# Mutational analysis of a minibinder against thiopurine S-methyltransferase

The target is thiopurine S-methyltransferase from *Pseudomonas syringae* pv. *tomato*.

Target sequence: MHADFWQQRWRAGQIGFHQAQVNQDLQQYWPRLGLAPEARVLVPLCGKSQDMSWLIGQGCHVVGAELSETAVESYFSEHGVQPQITRQGDFSVYAAPGIEIWCGDFFALTSQDIGHCTAFYDRAALIALPADLRERYVQQLEALMPRECNGLLITLDYDQSRLEGPPFSVPPTWLQAFVSGNWNITKVGEHDALHSSPKALKAGVERLDEQVYVLARKLR

Starting binder sequence: MLEKKVKIAIEYLEELHKEHPKYPKSLAEDFLKYYRSSDPKERTPEGLAKILRRFFSENGYDYIHLGILLRKLRKQ

Backbone model:
């Protein structure tokens, strides 16, 4: 059901949270992760995000996960790059220098599939998920990532009663309840995103904060 | 060394225009001028990657093609 929901939106071109340009918080805060050259970076629910291209240009190897074949095909065609496409179980894997996108169900991925990803980038992934999937997502992300890893997470904080998602509100209290047990969470940025959100303005939302976190997996 | 890596970059940028006409015909020449105007301290094998990133960023060029080039340079 939830997978069909996202597939229908991509097929209909209903990708209202897709950004045409590279996210500025990514560019500002990504260096704080201090990654080794050519680190593998997991980008869950990546769509056709230009952020992946920016990461490739930083020297990273991007490992994307995306359910929509339309989105994955659009990413490569819009960049004029011919990927090599292979089958791996229920995934179609689209690969080119510096990037591989696993087209299929994110929840079916294993750490063996994606290899040793020392970082993740979450923008428009966690906040795209309805409440019953967010906890599963965090658990899946933890299962995919190695013991020593970090990530950049971008969330929205607003009164969810005023605006039906997606994107959903994922406030700091939620992160404290469901993420802080296994991750050290450092807020590195926050800014008012209300007036750049026509949907929120129409809905009468009075405050919409975009919040940026660096996550580091707790030692055990 | 550095001279070999710069030559590889120029050759790639020449081919890039042929493969993707959205890039100007002068792409390789524009980079060479940009490289020659850069801080001499950055003209090292390690610095070339920084110069290329800056060139692509300032011109709004596609980072996926930059990434392909950087991988070619690293193998040298």
């Amino acid at each position: 059901m939830h997978a069909d929901f996202w597939q229908q939106r991509w097929r209909a071109g209903q990708i209202g949270f897709h950004q045409a340009q590279v996210n500025q918080d990514l560019q500002q805060y990504w260096p704080r992760l201090g990654l080794a050259p050519e680190a593998r970076v997991l980008v869950p629910l990546c769509g056709k995000s230009q952020d992946m291209s920016w990461l490739i240009g930083q020297g990273c190897h991007v490992v994307g996960a995306e359910l929509s074949e339309t989105a994955v095909e659009s990413y490569f065609s819009e960049h004029g790059v011919q990927p090599q496409i292979t089958r791996q179980g229920d995934f179609s894997v689209y690969a080119a220098p510096g990037i591989e996108i696993w087209c299929g169900d994110f929840f079916a991925l294993t750490s063996q599939d994606i290899g040793h990803c020392t970082a993740f980038y979450d923008r428009a992934a966690l906040i795209a998920l309805p409440a019953d999937l967010r906890e599963r997502y965090v658990q899946q992300l933890e299962a995919l990532m190695p013991r020593e890893c970090n990530g950049l997470l971008i969330t929205l904080d607003y009164d969810q009663s005023r605006l039906e998602g997606p994107p959903f509100s994922v406030p700091p209290t939620w992160l404290q309840a469901f993420v802080s047990g296994n991750w050290n969470i450092t807020k590195v940025g926050e800014h008012d995103a209300l007036h750049s959100s026509p949907k929120a303005l129409k809905a009468g939302v009075e405050r919409l904060d975009e919040q940026v976190y660096v996550l580091a997996r707790k030692l055990r | 060394m550095l001279e070999k890596k710069v030559k590889i970059a120029i050759e790639y940028l020449e081919e890039l225009h042929k493969e993707h006409p959205k890039y100007p015909k002068s792409l390789a020449e524009d980079f060479l001028k940009y490289y020659r105007s850069s801080d001499p301290k950055e003209r090292t094998p390690e610095g070339l990657a920084k110069i290329l990133r800056r060139f692509f960023s300032e011109n709004g060029y596609d980072y996926i093609h930059l990434g392909i080039l950087l991988r070619k340079l690293r193998k040298q």

All structures are computed, and each effect on binding reflects a calculated interface score rather than a measurement.

## 1. His20Phe/Lys22Glu/Ile64Tyr

The binder mutant His20Phe/Lys22Glu/Ile64Tyr scores above the starting design and becomes the template for further mutation. In helix 4, Tyr64 keeps the isoleucine's contacts with target Ile56, His79 and Val81, while reaching target Ile99 and hydrogen-bonding to the backbone of target Pro97. In a binder loop, Phe20 adds target Trp10 to the existing Gly80 contact. Glu22 meets target Trp10, Arg11 and Ile15, whereas lysine had no stable partner. Added aromatic surface and a charge complementary to the arginine may both contribute, but their effects are not separated.

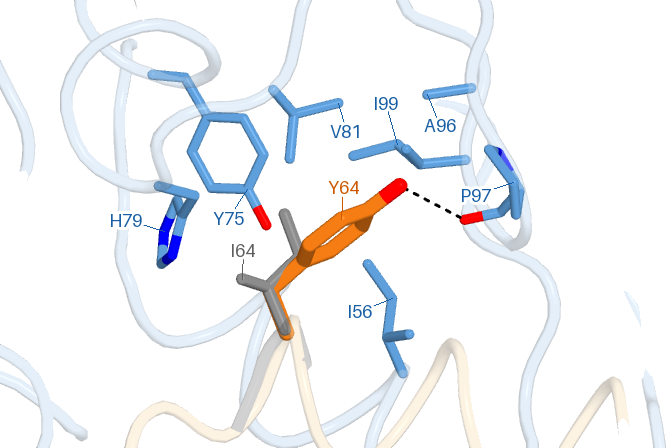
Ile64Tyr, with the old binder superposed on the new pose, the old side chain gray, the new one orange, and target residues including Ile56, His79, Pro97 and Ile99 blue. Only one of the repeated predictions is pictured each time, with dashes for its possible hydrogen bonds; only those that persist from model to model count as bonds in the text.

## 2. Phe20His/Tyr63Ser/Gly67Met

Phe20His/Tyr63Ser/Gly67Met is predicted to be strongly deleterious, and the mutant cannot be placed reliably on the target. In the template's helix 4, Tyr63 lies against target Gln19, Val22, Ser53 and Trp54, and Gly67 grazes target Ile56 and Gly57. Serine may leave a gap and methionine may crowd the helix, although losing Phe20 could also matter.

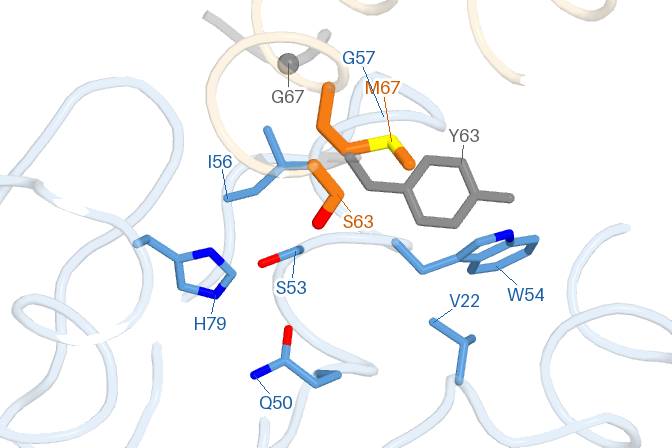
Tyr63Ser and Gly67Met, with target Val22, Ser53, Trp54, Ile56 and Gly57.

## 3. Leu73Ile

Leu73Ile is superior by the score and is carried forward. Neither side chain at this helix 4 position makes a lasting contact with the target, so the contacts do not explain the gain.

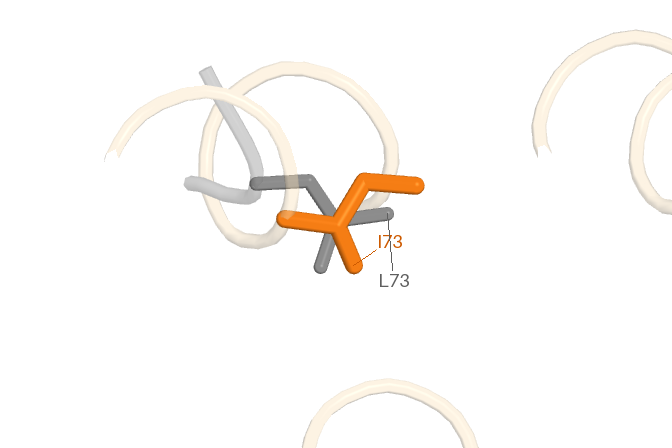
Leu73Ile, with no target residue near enough to draw.

## 4. Arg71Leu

Arg71Leu scores below the template and is discarded. The helix 4 arginine rests on target Gly98, whereas leucine meets target Gly59 in a shifted pose, and binder Phe20 and Glu22 leave target Trp10. A shorter, nonpolar side chain may be a poorer match for these target loops.

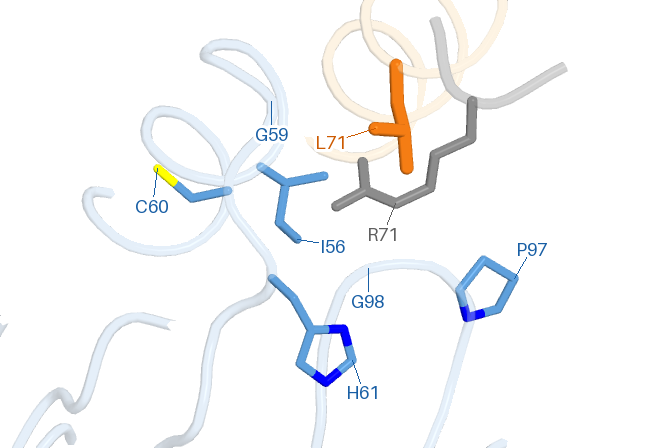
Arg71Leu, with target Gly59, His61, Pro97 and Gly98.

## 5. Leu2Ala/Phe20His/Asp62Lys

Leu2Ala/Phe20His/Asp62Lys is expected to hurt substantially. Binder position 2, in helix 1, has no steady partner either way. His20 retains only target Gly80, and loop residue Lys62 loses the aspartate's hydrogen bonds to target Trp10 and His79 as the binder moves. Charge reversal and reduced hydrophobic contact are both plausible causes.

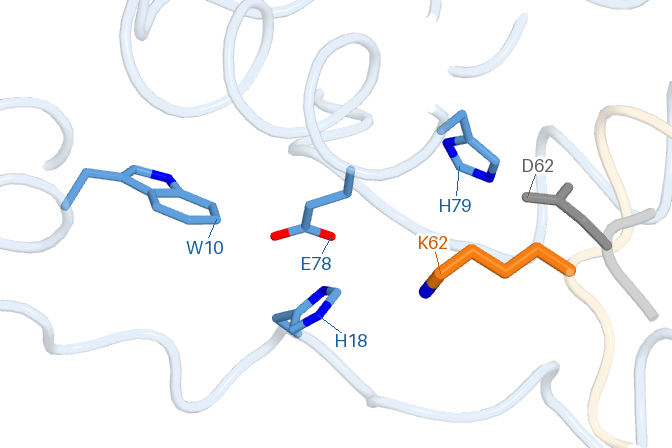
Asp62Lys, with target Trp10, His18, Glu78 and His79.

## 6. Ser57Glu

Ser57Glu is predicted to be neutral, leaving the template unchanged. The helix 3 serine only brushes target Gln19, and glutamate adds a similarly faint contact with target Gln58. This peripheral location may explain why extra length and charge are tolerated.

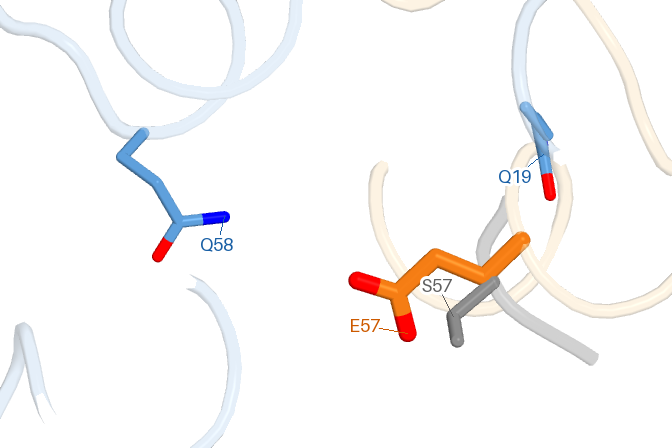
Ser57Glu, with target Gln19 and Gln58.

## 7. Tyr23Gln

Tyr23Gln is inferior by the score. The loop tyrosine lies against target Trp10 and Ile15, while glutamine merely skims target Phe17 and His18 in an altered pose. A flexible amide probably cannot replace the ring on this hydrophobic patch.

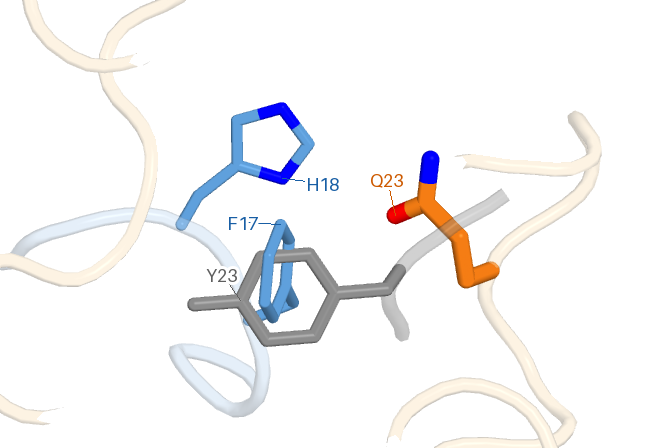
Tyr23Gln, with the old binder superposed on the new pose, beside target Phe17 and His18.

## 8. Tyr64Ile

The reversion Tyr64Ile scores far below the template. Isoleucine touches target Ile56, Tyr75 and His79 but gives up target Val81, Ile99 and the hydrogen bond to the Pro97 backbone. Binder Arg53 also loses its bonds to the backbone of target Gly57 and Gln58. This supports a contribution from Ile64Tyr in mutant 1, without showing which contacts matter.

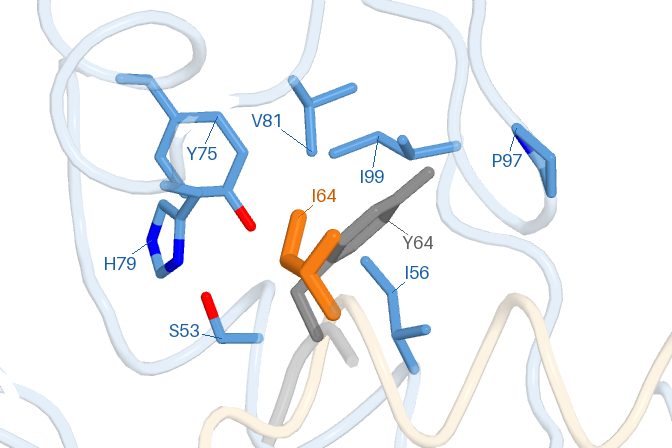
Tyr64Ile, with target Ile56, Tyr75, His79, Val81, Pro97 and Ile99.

## 9. Glu22Phe

Glu22Phe is predicted to be deleterious. Phenylalanine keeps target Arg11 and Ile15, but binder positions 20, 22 and 23 all lose target Trp10. Beside the arginine, a negative charge may be more useful than added hydrophobic area, although no salt bridge is modelled for Glu22.

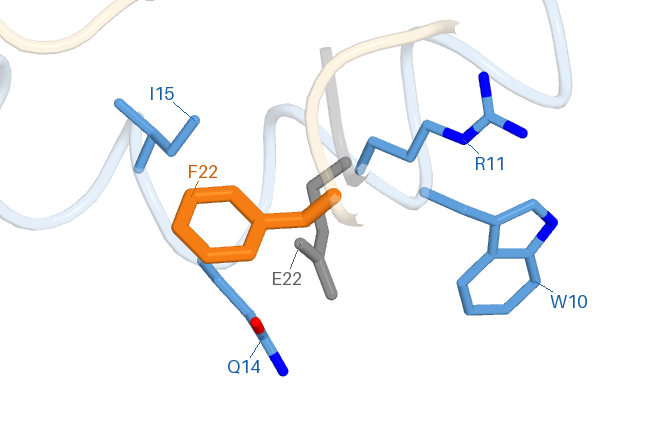
Glu22Phe, with target Trp10, Arg11, Gln14 and Ile15.

## 10. Leu70Ile

Leu70Ile is predicted to be beneficial and enters the template. Both helix 4 residues make only marginal contact, leucine with target Gly57 and isoleucine also with target Gly59. Binder Arg74 gains a hydrogen bond to the backbone of that Gly59, so the benefit may be indirect.

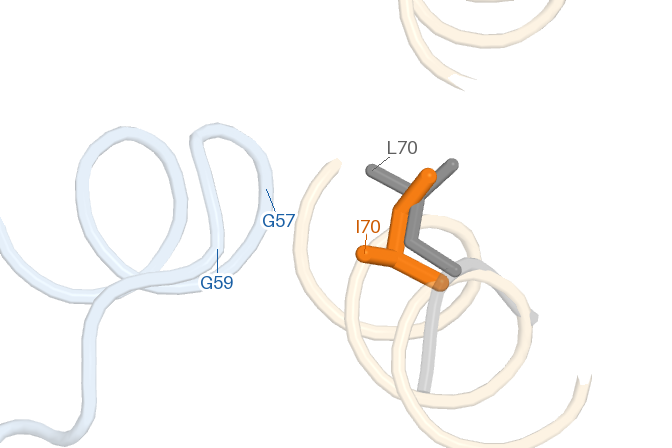
Leu70Ile, with target Gly57 and Gly59.

## 11. Tyr23Met

Tyr23Met scores below the new template. Methionine retains target Trp10 but trades target Ile15 for Trp6. The binder repositions, and the backbones of its Phe56 and Tyr61 lose hydrogen bonds to target Gln19. Together with mutant 7, this suggests that the tyrosine's shape matters beyond hydrophobicity alone.

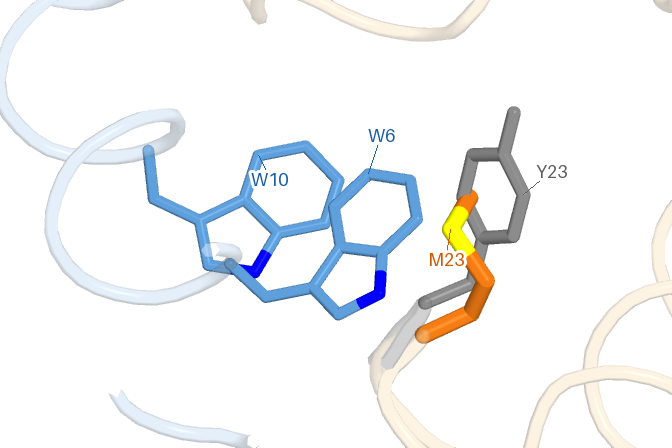
Tyr23Met, with the old binder superposed on the new pose, beside target Trp6 and Trp10.

## 12. Tyr63Phe

Tyr63Phe scores about level with the template and is not adopted. The ring still covers target Gln19, Val22, Ser53 and Trp54, but its hydrogen bond to that glutamine is gone. The hydroxyl therefore appears dispensable.

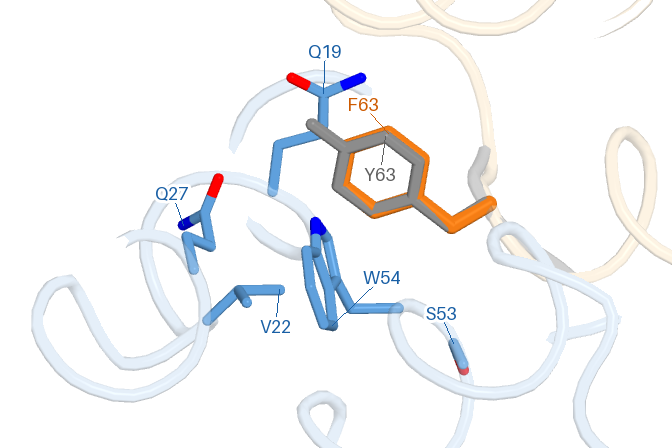
Tyr63Phe, with target Gln19, Val22, Ser53 and Trp54.

## 13. Asp62Asn

Asp62Asn is expected to make little difference, and aspartate is retained. Of the hydrogen bonds to target His18 and His79, asparagine keeps the latter, and it also touches target Trp10. A small polar group seems sufficient here, even without a charge.

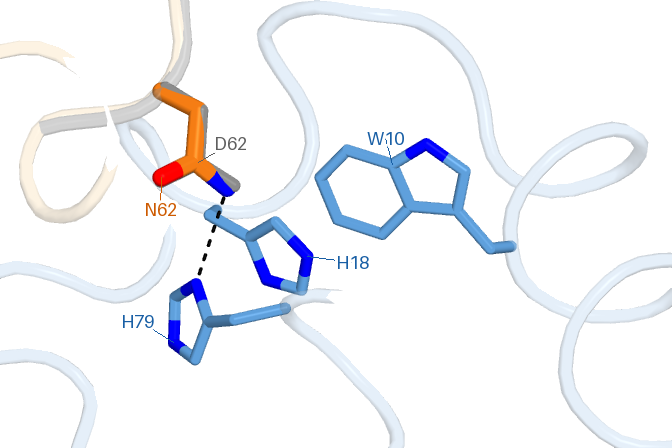
Asp62Asn, with target Trp10, His18 and His79.

## 14. Phe20His/Tyr63Pro/Ile68Phe

Phe20His/Tyr63Pro/Ile68Phe is markedly inferior by the score. In a displaced pose, His20 loses target Trp10, and Pro63 keeps target Ser53 and Trp54 but not Gln19 or Val22. Binder position 68, in helix 4, only grazes target Pro97 with either residue. Proline removes both an aromatic ring and a backbone hydrogen-bond donor, but its share of the penalty is unknown.

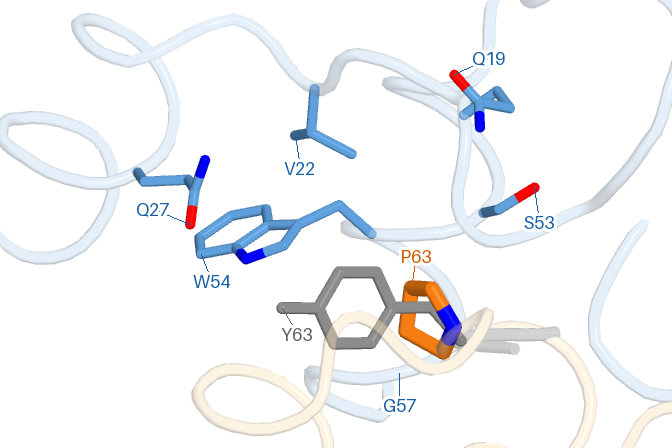
Tyr63Pro, with target Gln19, Val22, Ser53 and Trp54.

## 15. Tyr64Ile

Repeated on the template carrying Ile70, Tyr64Ile is again expected to hurt, though less severely. Isoleucine now sits against target Ser53, Tyr75 and His79, losing the tyrosine's interactions with target Ile56, Val81, Pro97 and Ile99. Binder Arg53 once more loses its bond to target Gly57.

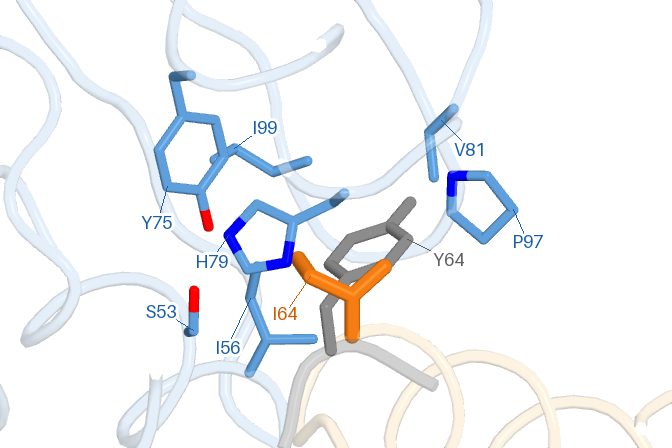
Tyr64Ile, with target Ser53, Ile56, Tyr75, His79 and Pro97.

## 16. Arg71Tyr

Arg71Tyr is predicted to be highly deleterious. Arginine lies along target Pro97 and Gly98 in this template, whereas tyrosine scarcely reaches the proline. The binder's backbone bonds to target Gln19 also disappear. A rigid ring may be unable to follow this loop as the flexible arginine does.

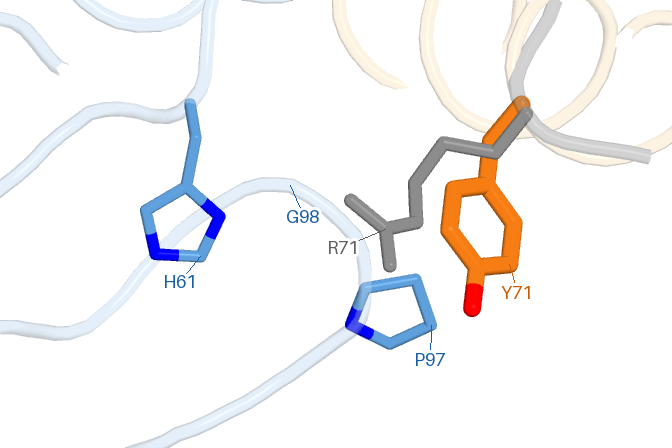
Arg71Tyr, with target His61, Pro97 and Gly98.

## 17. Gly67Leu/Ile68Trp/Arg74Lys

Gly67Leu/Ile68Trp/Arg74Lys scores far below the template and yields no trustworthy model of the complex. Two mutations add bulk where helix 4 passes target Ile56, Gly57 and Pro97. The third replaces an arginine that forms a salt bridge with target Glu38 and a hydrogen bond with target Gly59. Crowding or loss of the guanidinium group could be responsible.

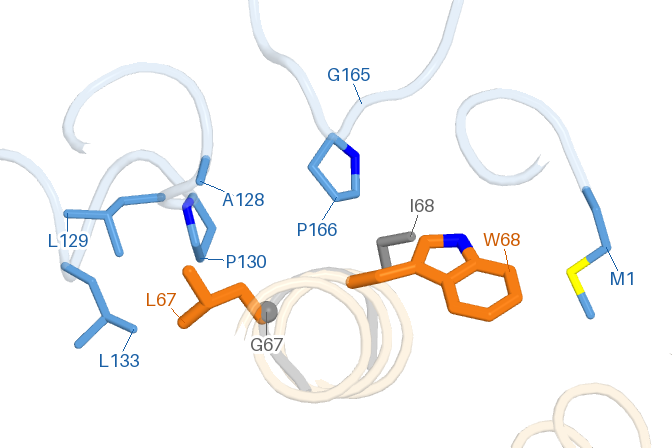
Gly67Leu and Ile68Trp, with the old binder superposed on the new pose, beside target Met1, Leu129, Pro130 and Pro166.

## 18. Tyr64Val

Tyr64Val is predicted to be neutral, and tyrosine stays. Valine contacts only target Ser53 and His79, while binder Ile68 picks up target Pro97 and binder Arg71 bonds to the backbone of target Ile56. These gains may compensate, but the contacts do not clearly explain why valine is tolerated and isoleucine is not.

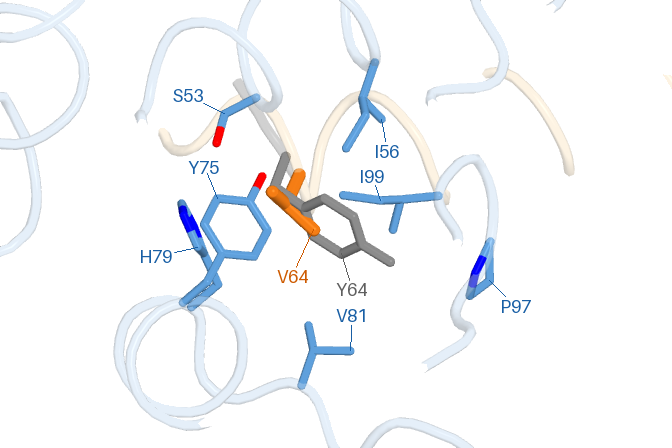
Tyr64Val, with target Ser53, Ile56, His79 and Pro97.

## 19. Arg71Asn

Arg71Asn is expected to hurt considerably. Asparagine leaves target Pro97 and Gly98 for a glancing contact with target Glu38, and the pose changes. Polarity alone seems insufficient, pointing to arginine's length, charge or both.

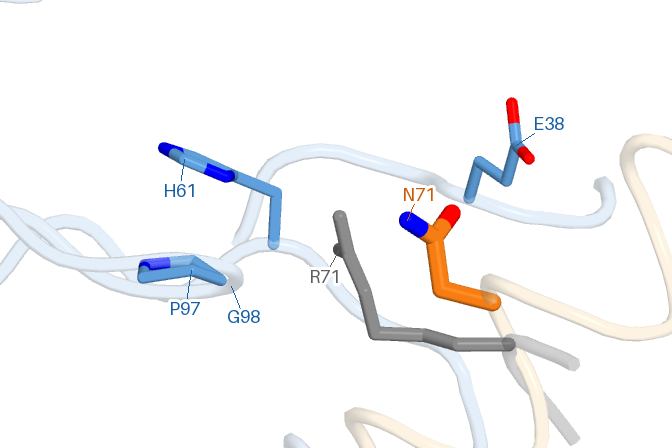
Arg71Asn, with target Glu38, His61, Pro97 and Gly98.

## Final design and interface preferences

The best design is mutant 10, which carries His20Phe/Lys22Glu/Ile64Tyr/Leu70Ile/Leu73Ile. It scores far above the starting design, and its interface is predicted with confidence.

Final binder sequence: MLEKKVKIAIEYLEELHKEFPEYPKSLAEDFLKYYRSSDPKERTPEGLAKILRRFFSENGYDYYHLGILIRKIRKQ

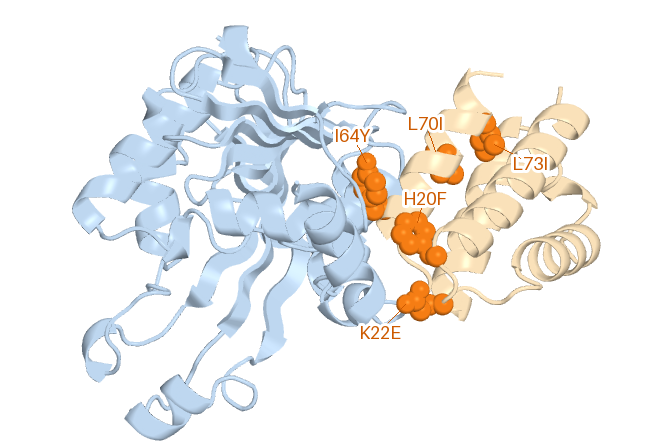
The final complex, with the target pale blue, the binder pale orange and side chains that differ from the start as orange spheres.

The predictions favor an interface built around binder helix 4. An aromatic ring at position 63, tyrosine or phenylalanine, covers target Val22, Ser53 and Trp54. Binder Tyr64 fits among target Ile56, His79, Val81 and Ile99, although valine scores similarly. Binder Arg71, on target Pro97 and Gly98, outperforms leucine, tyrosine and asparagine. Isoleucine is preferred to leucine at binder positions 70 and 73 despite little or no direct contact.

Polar interactions surround this core. Aspartate or asparagine at binder position 62 bonds to target His79, binder Arg74 pairs with target Glu38, and binder Arg53 and His65 bond to the target backbone, though these last three are not tested individually. At the patch formed by target Trp10, Arg11 and Ile15, the predictions favor binder Glu22 and Tyr23. Support for Phe20 comes only from combined mutants, and its contact with target Trp10 is also lost in some neutral ones.

The scores argue against isoleucine at binder position 64, phenylalanine at 22, and glutamine or methionine at 23. Lysine at 62, serine or proline at 63, and added bulk at 67 or 68 also look best avoided, with the caveat that each is seen only alongside other mutations.